Target, a YCII-related domain protein: MFIIENTYLVNKKEIDNLVPEHRAYMKDLFDKGLFIAMGPQVPRNGGIIISTMSDKRMLINLLEQEPLVINQYVSYRIIEFNPTVVGEKYKFLLGA

Starting minibinder, 86 residues: MEVLELTEEQEKKILEYYQKNAVPELKKRFPDAELSDEQHRTSNRKKKGGTAMVFLAYLENKRVYARIYLDKEGKILGFEIKSREL

In silico complex, binder last:
């Protein structure tokens, strides 16, 4: 399971101009069940993506084609973890 | 597009390169920035299919970062320091 942290490299107005393309790209990945959540950080200096994928190479390939990354509007880092404990409503995450 | 997957040894060499070459210049140009040794990635549009490693430097009204350029095999080519107003 992965947490992806995006950090803005450009101002928020430039980010906002590309957000529709970013959302369109990400919708397909959510529809395939590859990602379970995304949103802006608080405070808004970047974004977070949560993925149930296990293949880091595939994840990097998907992120490298993402509109914000391609345009160098964000940098990203990937935190991998093994969810060995999950809440009752989220047992489908166990071992993801 | 070919994905550059770095080994632990390559990541260590990139961190050492950043600390030796980029950090002194960051401290000189941006003395108030909080430096990080976290390795981020972004696209390298000048070298088709390439990766650039990014080290963020935190400053209140600016985005500051070092960008380390890699070839397709993960060999370090050089770095730039970037700053933009937020």
């Amino acid at each position: 399971m992965f947490i992806i942290e995006n950090t803005y490299l450009v101002n928020k107005k430039e980010i906002d101009n590309l957000v529709p393309e970013h959302r369109a790209y990400m919708k397909d990945l959510f529809d395939k069940g590859l990602f379970i959540a995304m949103g802006p950080q608080v405070p808004r200096n970047g974004g977070i993506i949560i993925s149930t994928m296990s293949d880091k190479r595939m994840l990097i390939n998907l992120l490298e084609q993402e509109p914000l990354v391609i345009n160098q509007y964000v940098s990203y880092r990937i935190i991998e973890f093994n969810p060995t404990v999950v809440g009752e409503k989220y047992k489908f995450l166990l071992g993801a | 597009m070919e994905v550059l997957e770095l080994t632990e040894e390559q990541e260590k060499k990139i961190l050492e390169y950043y600390q030796k070459n980029a950090v002194p210049e960051l401290k000189k140009r941006f003395p108030d920035a909080e430096l990080s040794d976290e390795q981020h990635r972004t696209s390298n549009r000048k070298k088709k299919g390439g990766t650039a490693m990014v080290f963020l430097a935190y400053l209140e009204n600016k985005r500051v970062y070092a960008r380390i350029y890699l070839d397709k095999e993960g060999k370090i080519l050089g770095f730039e320091i970037k700053s933009r107003e937020l």

The site centres on the target strand V74 to R77, where the binder's first strand pairs backbone to backbone with target Y76. Other binder strands cover target T7 to V10, while the binder's N-terminus meets the target helix carrying R57, I60 and N61. All structures and binding effects here are computed, not measured.

Each variant is compared with the reference, the best design so far.

## E85->K

Problem: What does reversing a charge in the binder's fourth strand with E85->K do?

Solution: It is predicted to be neutral and is set aside. Both side chains only graze target N11, so neither charge has a close partner.

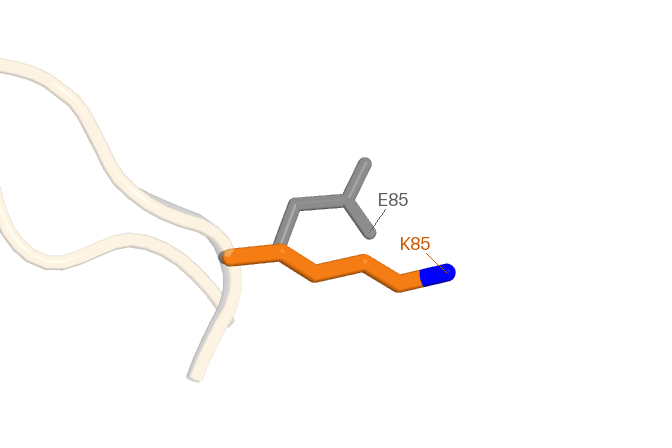
E85->K, with the old side chain gray and the new orange; target residues, blue in close-ups, are too distant to appear. Dashes in these pictures mark polar contacts in a single prediction; the text follows the consensus of the predictions, so the two can differ.

## G49->I

Problem: Does G49->I, adding a branched side chain to the second strand, matter?

Solution: Predicted binding hardly moves, and glycine stays. Neither residue makes lasting contact with the target.

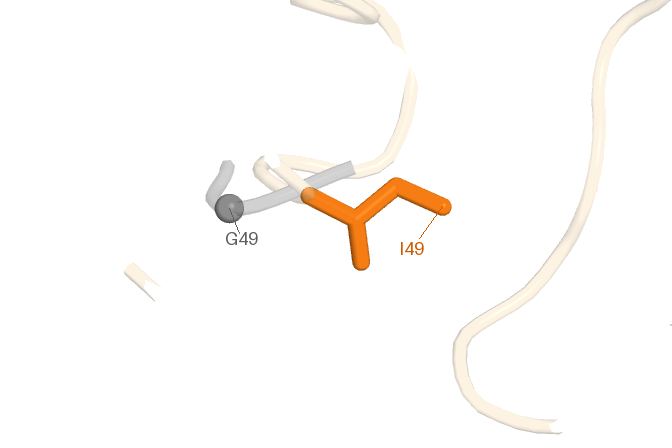
G49->I, with no target residue near enough to draw.

## R67->M

Problem: How does R67->M, removing a charge from the third strand, fare?

Solution: Predicted binding is stronger, making this the reference. Arginine hydrogen-bonds to target Q72, which methionine only brushes. Elsewhere, binder E5 gains packing and a salt bridge with target R57. The lost bond seems dispensable, though the local contacts do not explain the gain.

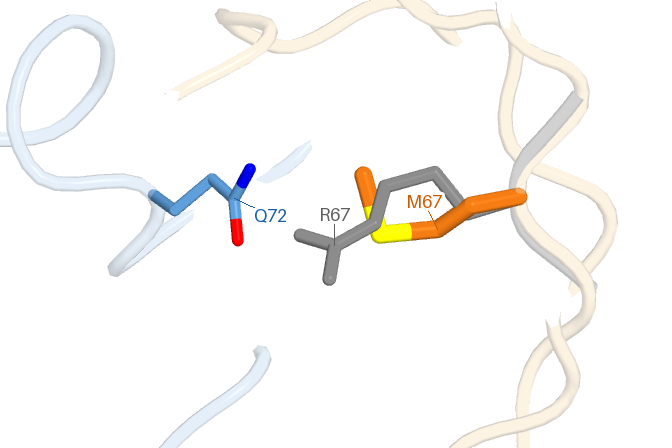
R67->M beside target Q72.

## N44->S

Problem: What follows from shortening a polar loop residue with N44->S?

Solution: The modelled interaction is about the same, so asparagine remains. Either residue makes only glancing contact with target Q72.

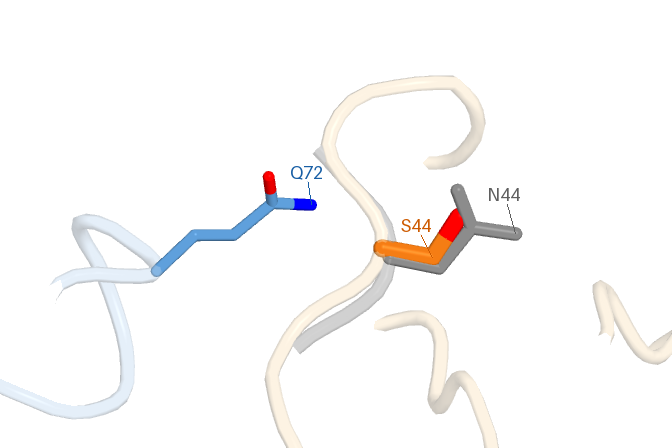
N44->S near target Q72.

## L56->F

Problem: How does the second strand take an aromatic ring, L56->F?

Solution: The substitution is predicted to be neutral and is not kept. Phenylalanine retains leucine's packing against target T7 and also reaches L9, but binder H40 loses its packing with target S75 and Y76. Gains and losses may cancel.

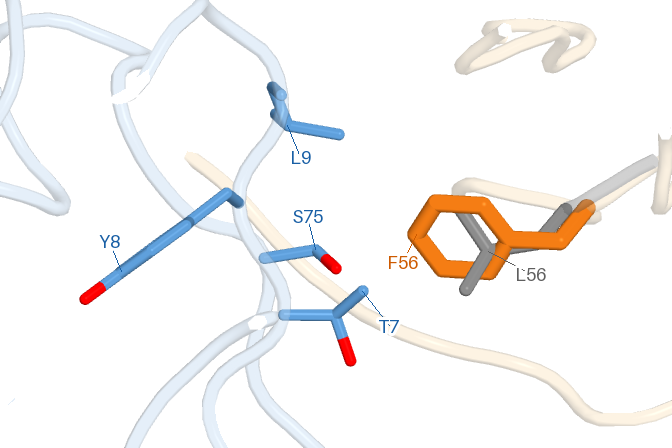
L56->F among target T7, Y8, L9 and S75.

## R63->L

Problem: What happens when R63->L puts a shorter, nonpolar residue in the third strand?

Solution: The modelled interaction gets stronger, and L63 joins M67 in the reference. Arginine bonds to the backbone of target Y8 and rests against L9, whereas leucine just skims target T7 to L9. New hydrogen bonds link binder R41, N44 and Y65 to target Y76, Q72 and the L9 backbone, respectively. The smaller residue may let the sheet settle better.

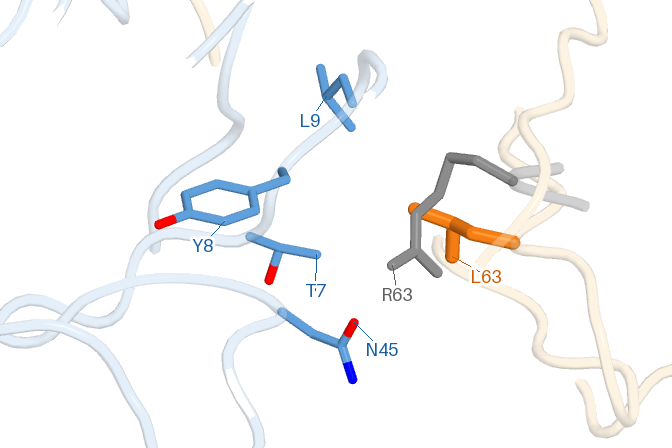
R63->L with target T7, Y8, L9 and N45.

## L86->D

Problem: Does an acidic last residue, L86->D, make a difference?

Solution: Little change in binding is expected, and leucine stays. Both residues scarcely reach target N45. Binder R84 loses a hydrogen bond to the target V10 backbone, at no apparent cost.

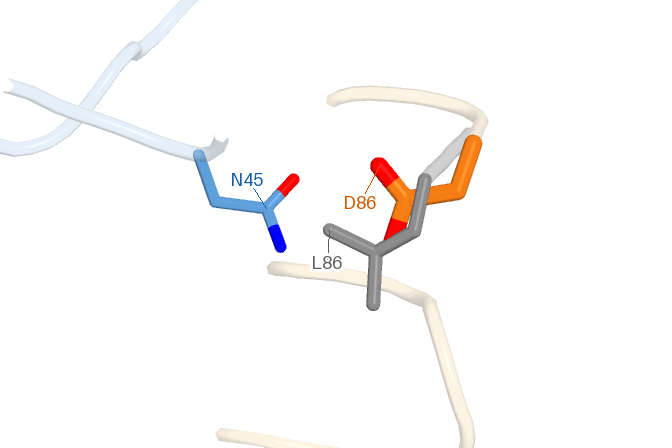
L86->D near target N45.

## S43->P

Problem: What does S43->P do in the first strand?

Solution: Predicted binding is weaker, so serine remains. Proline keeps the backbone hydrogen bond to target Q72 and the contact with V69, but trades target I70 for E64. Binder K46 also leaves I70, and binder N44 loses its bond to Q72. The rigid ring may displace the following loop.

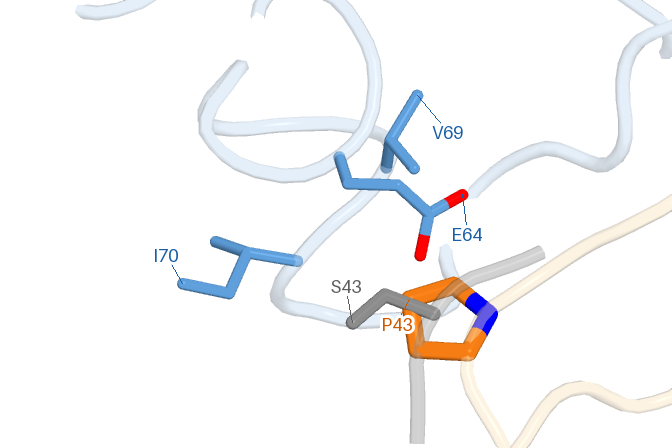
S43->P with target E64, V69 and I70.

## R45->E

Problem: How does a charge reversal in the binder's loop, R45->E, play out?

Solution: It is predicted to be neutral, leaving the reference unchanged. Arginine's hydrogen bond to target N61 gives way to faint contact with I70 and Q72. A salt bridge between binder E5 and target R57 may compensate.

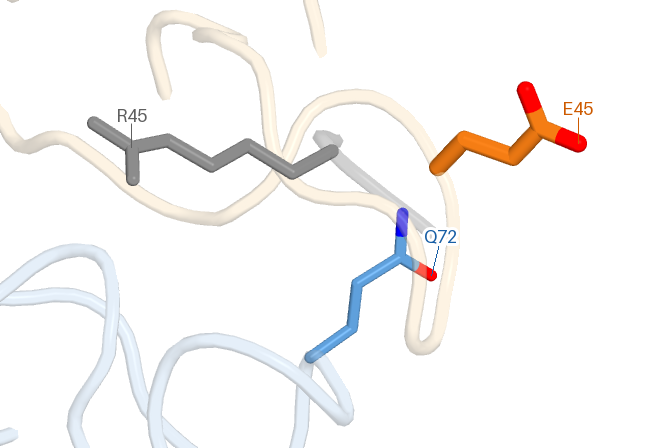
R45->E near target Q72, with the old binder overlaid on the new pose.

## T42->V

Problem: What comes of T42->V, swapping a hydroxyl for a methyl in the first strand?

Solution: Predicted binding is far weaker, and threonine stays. It hydrogen-bonds to the backbones of target V69 and V74, while valine merely rests against target Q72 and S75. Since the two side chains have nearly the same shape, the hydroxyl is probably what matters: without it, target backbone groups may be buried with no partner.

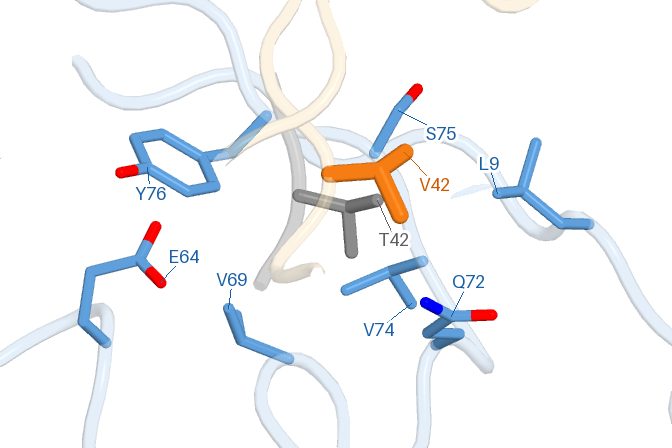
T42->V amid target residues including V69, Q72, V74 and S75.

## L63->Y

Problem: How does a large aromatic residue, L63->Y, compare in the third strand?

Solution: It is expected to hurt binding, so leucine remains. Tyrosine presses against target Y8, L9 and V10, a stretch leucine hardly reaches, but binder R41 and N44 lose the hydrogen bonds gained with leucine. As with arginine, a larger residue here may win local contact at the expense of the overall fit.

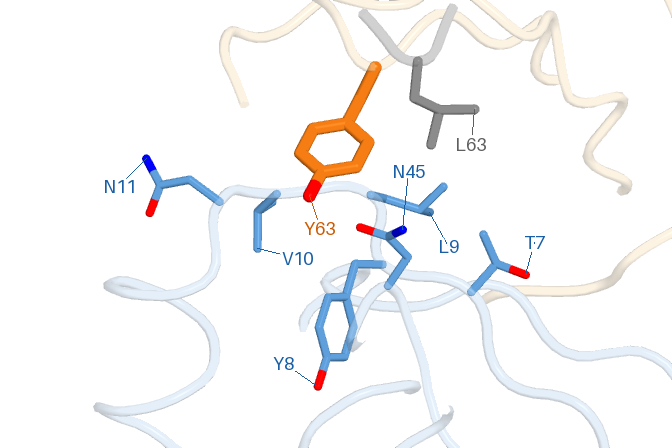
L63->Y alongside target T7 to N11 and N45.

## S43->T

Problem: What is the effect of one extra methyl in the first strand, S43->T?

Solution: The modelled interaction gets weaker, and the variant is dropped. Threonine adds a bond to the target V69 backbone but, like proline, shifts from target I70 to E64. Binder K46 loses its hold on target I70 and N71, and binder N44 its bond to target Q72. The space seems to suit serine's small size.

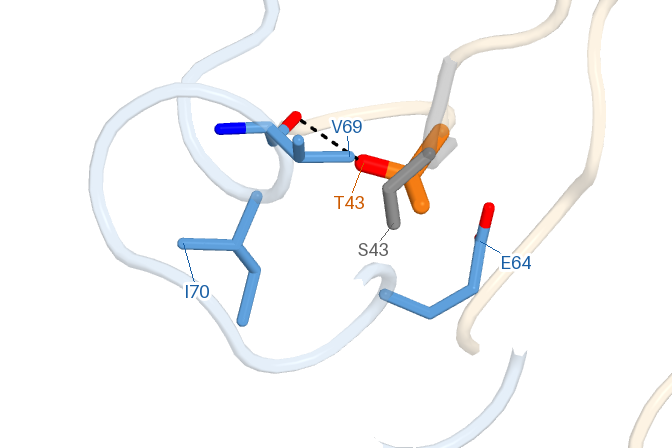
S43->T with target E64, V69 and I70.

## V3->L

Problem: Does lengthening an N-terminal side chain with V3->L matter?

Solution: Predicted binding holds about level, and valine stays. It lies against target I60 and N61, whereas leucine finds no stable contact, suggesting this packing contributes little.

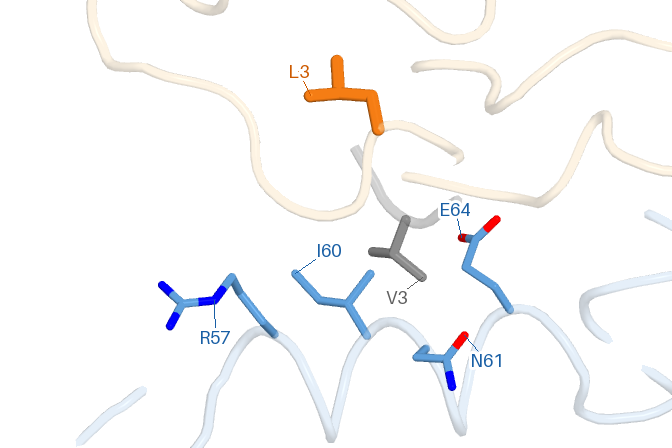
V3->L near target R57, I60, N61 and E64.

## H40->F

Problem: How does a nonpolar ring, H40->F, fare in the first strand?

Solution: It is predicted to be neutral and is not adopted. Histidine leans on target R77, and phenylalanine extends that contact to target E5, S75 and Y76. The contacts do not explain why broader packing brings no gain.

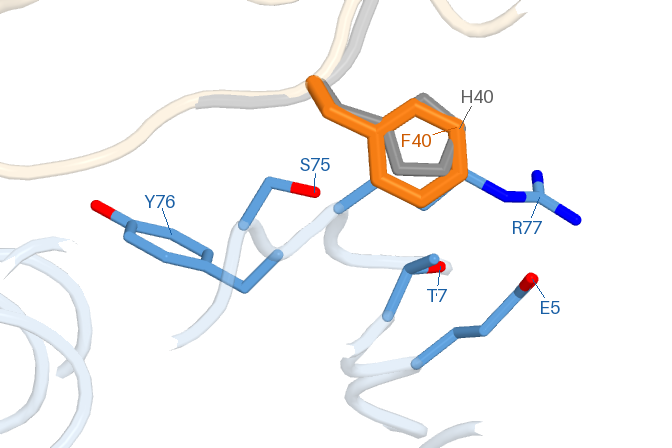
H40->F with target E5, T7, S75, Y76 and R77.

## R45->Y

Problem: What happens when R45->Y places an aromatic ring in the binder's loop?

Solution: The modelled interaction changes little, so arginine remains. Tyrosine gives up the hydrogen bond to target N61 and finds no lasting partner. As with glutamate, that bond appears optional.

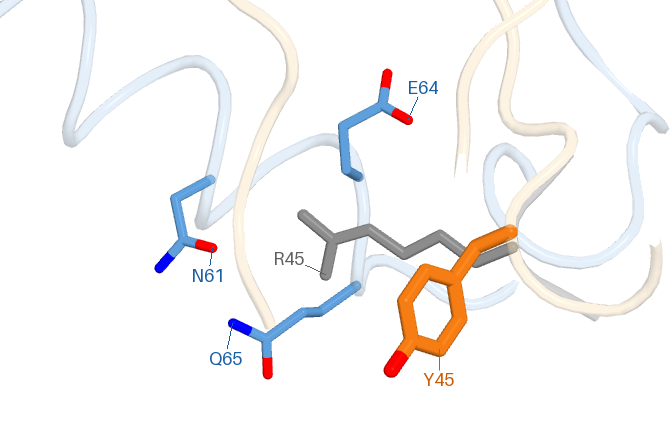
R45->Y near target N61, E64 and Q65.

## E38->W

Problem: Binder E38 sits in a loop near acidic target E5 and basic target R77. What does E38->W do?

Solution: It is predicted to be deleterious, and glutamate stays. Tryptophan still lies against target R77 and removes the like-charge pairing with target E5, but forfeits the salt bridge to R77. That attraction probably outweighs the repulsion.

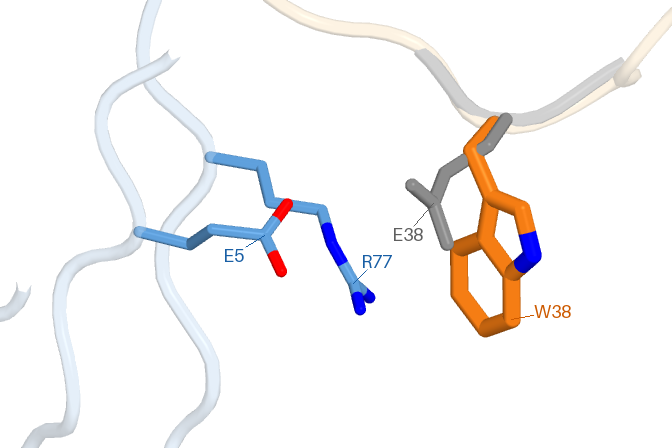
E38->W beside target E5 and R77.

## R41->Y

Problem: How does R41->Y fare where the binder and target strands pair?

Solution: It is predicted to be beneficial and enters the reference. Tyrosine preserves the backbone pairing and packing with target Y76, while losing arginine's additional bond to Y76 and its salt bridge to target E64. Binder E5 now engages target K56, R57 and I60 as binder V3 leaves that helix. The gain may come from this rearrangement, since the local contacts alone do not explain it.

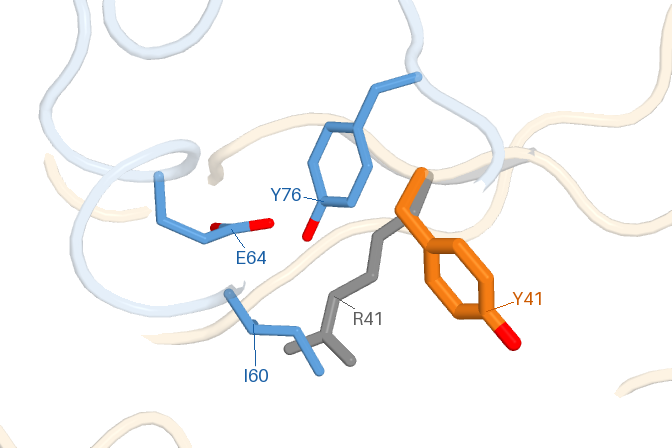
R41->Y with target I60, E64 and Y76.

## E5->I

Problem: What does a hydrophobic swap near the binder's N-terminus, E5->I, do?

Solution: Predicted binding is much the same, so glutamate remains. Isoleucine keeps contact with target R57 but loses I60 and the K56 salt bridge. Binder V3 returns to target I60 and N61, perhaps making up the difference.

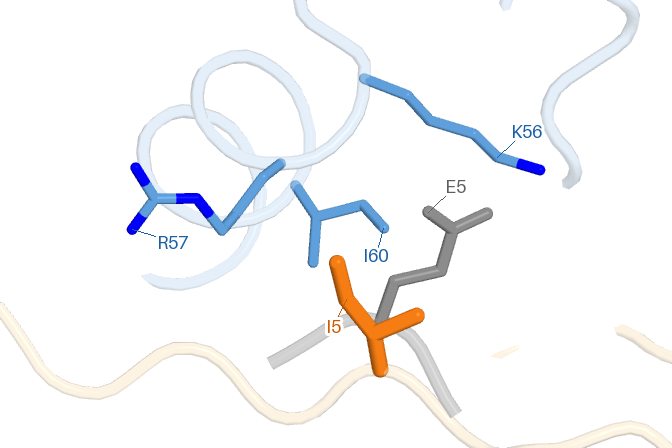
Binder E5->I with target K56, R57 and I60.

## What this target wants

The best design carries R41->Y + R63->L + R67->M, and its predicted binding is far stronger than the starting design's, with a confidently modelled interface.

Final sequence: MEVLELTEEQEKKILEYYQKNAVPELKKRFPDAELSDEQHYTSNRKKKGGTAMVFLAYLENKLVYAMIYLDKEGKILGFEIKSREL

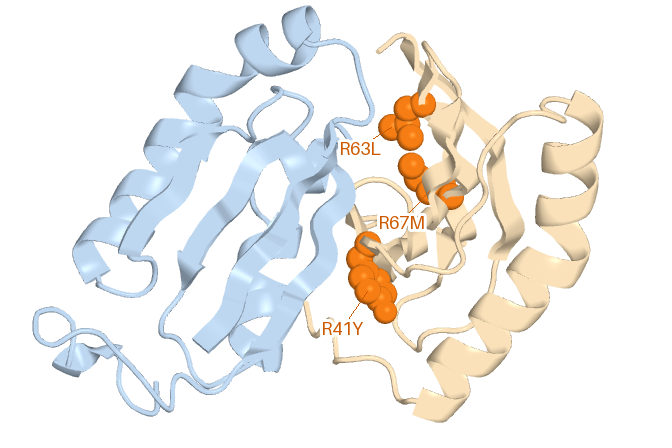
The final complex, with the target pale blue, the binder pale orange and the substituted side chains as orange spheres.

The predictions favor a binder strand paired with the target at Y76, with tyrosine preferred over arginine at binder position 41. The clearest need is the hydroxyl of binder T42, which bonds to the target's V69 and V74 backbones. Next to it, binder position 43 does best as a small serine against target I70, and position 38 as an acid facing target R77.

On the binder's third strand, the predictions prefer leucine at 63 and methionine at 67 to arginine. Binder L56, Y65 and R84 cover target T7 to V10, though the last two are never varied. Binder positions 3, 5, 44, 45, 49, 85 and 86 tolerate the substitutions tried.

The models argue against removing the hydroxyl at binder position 42, placing proline or threonine at 43, replacing the acid at 38 with tryptophan, or enlarging 63. Extra contact alone is a poor guide: aromatic substitutions at 40, 56 and 63 all pack against more of the target, yet none strengthens predicted binding.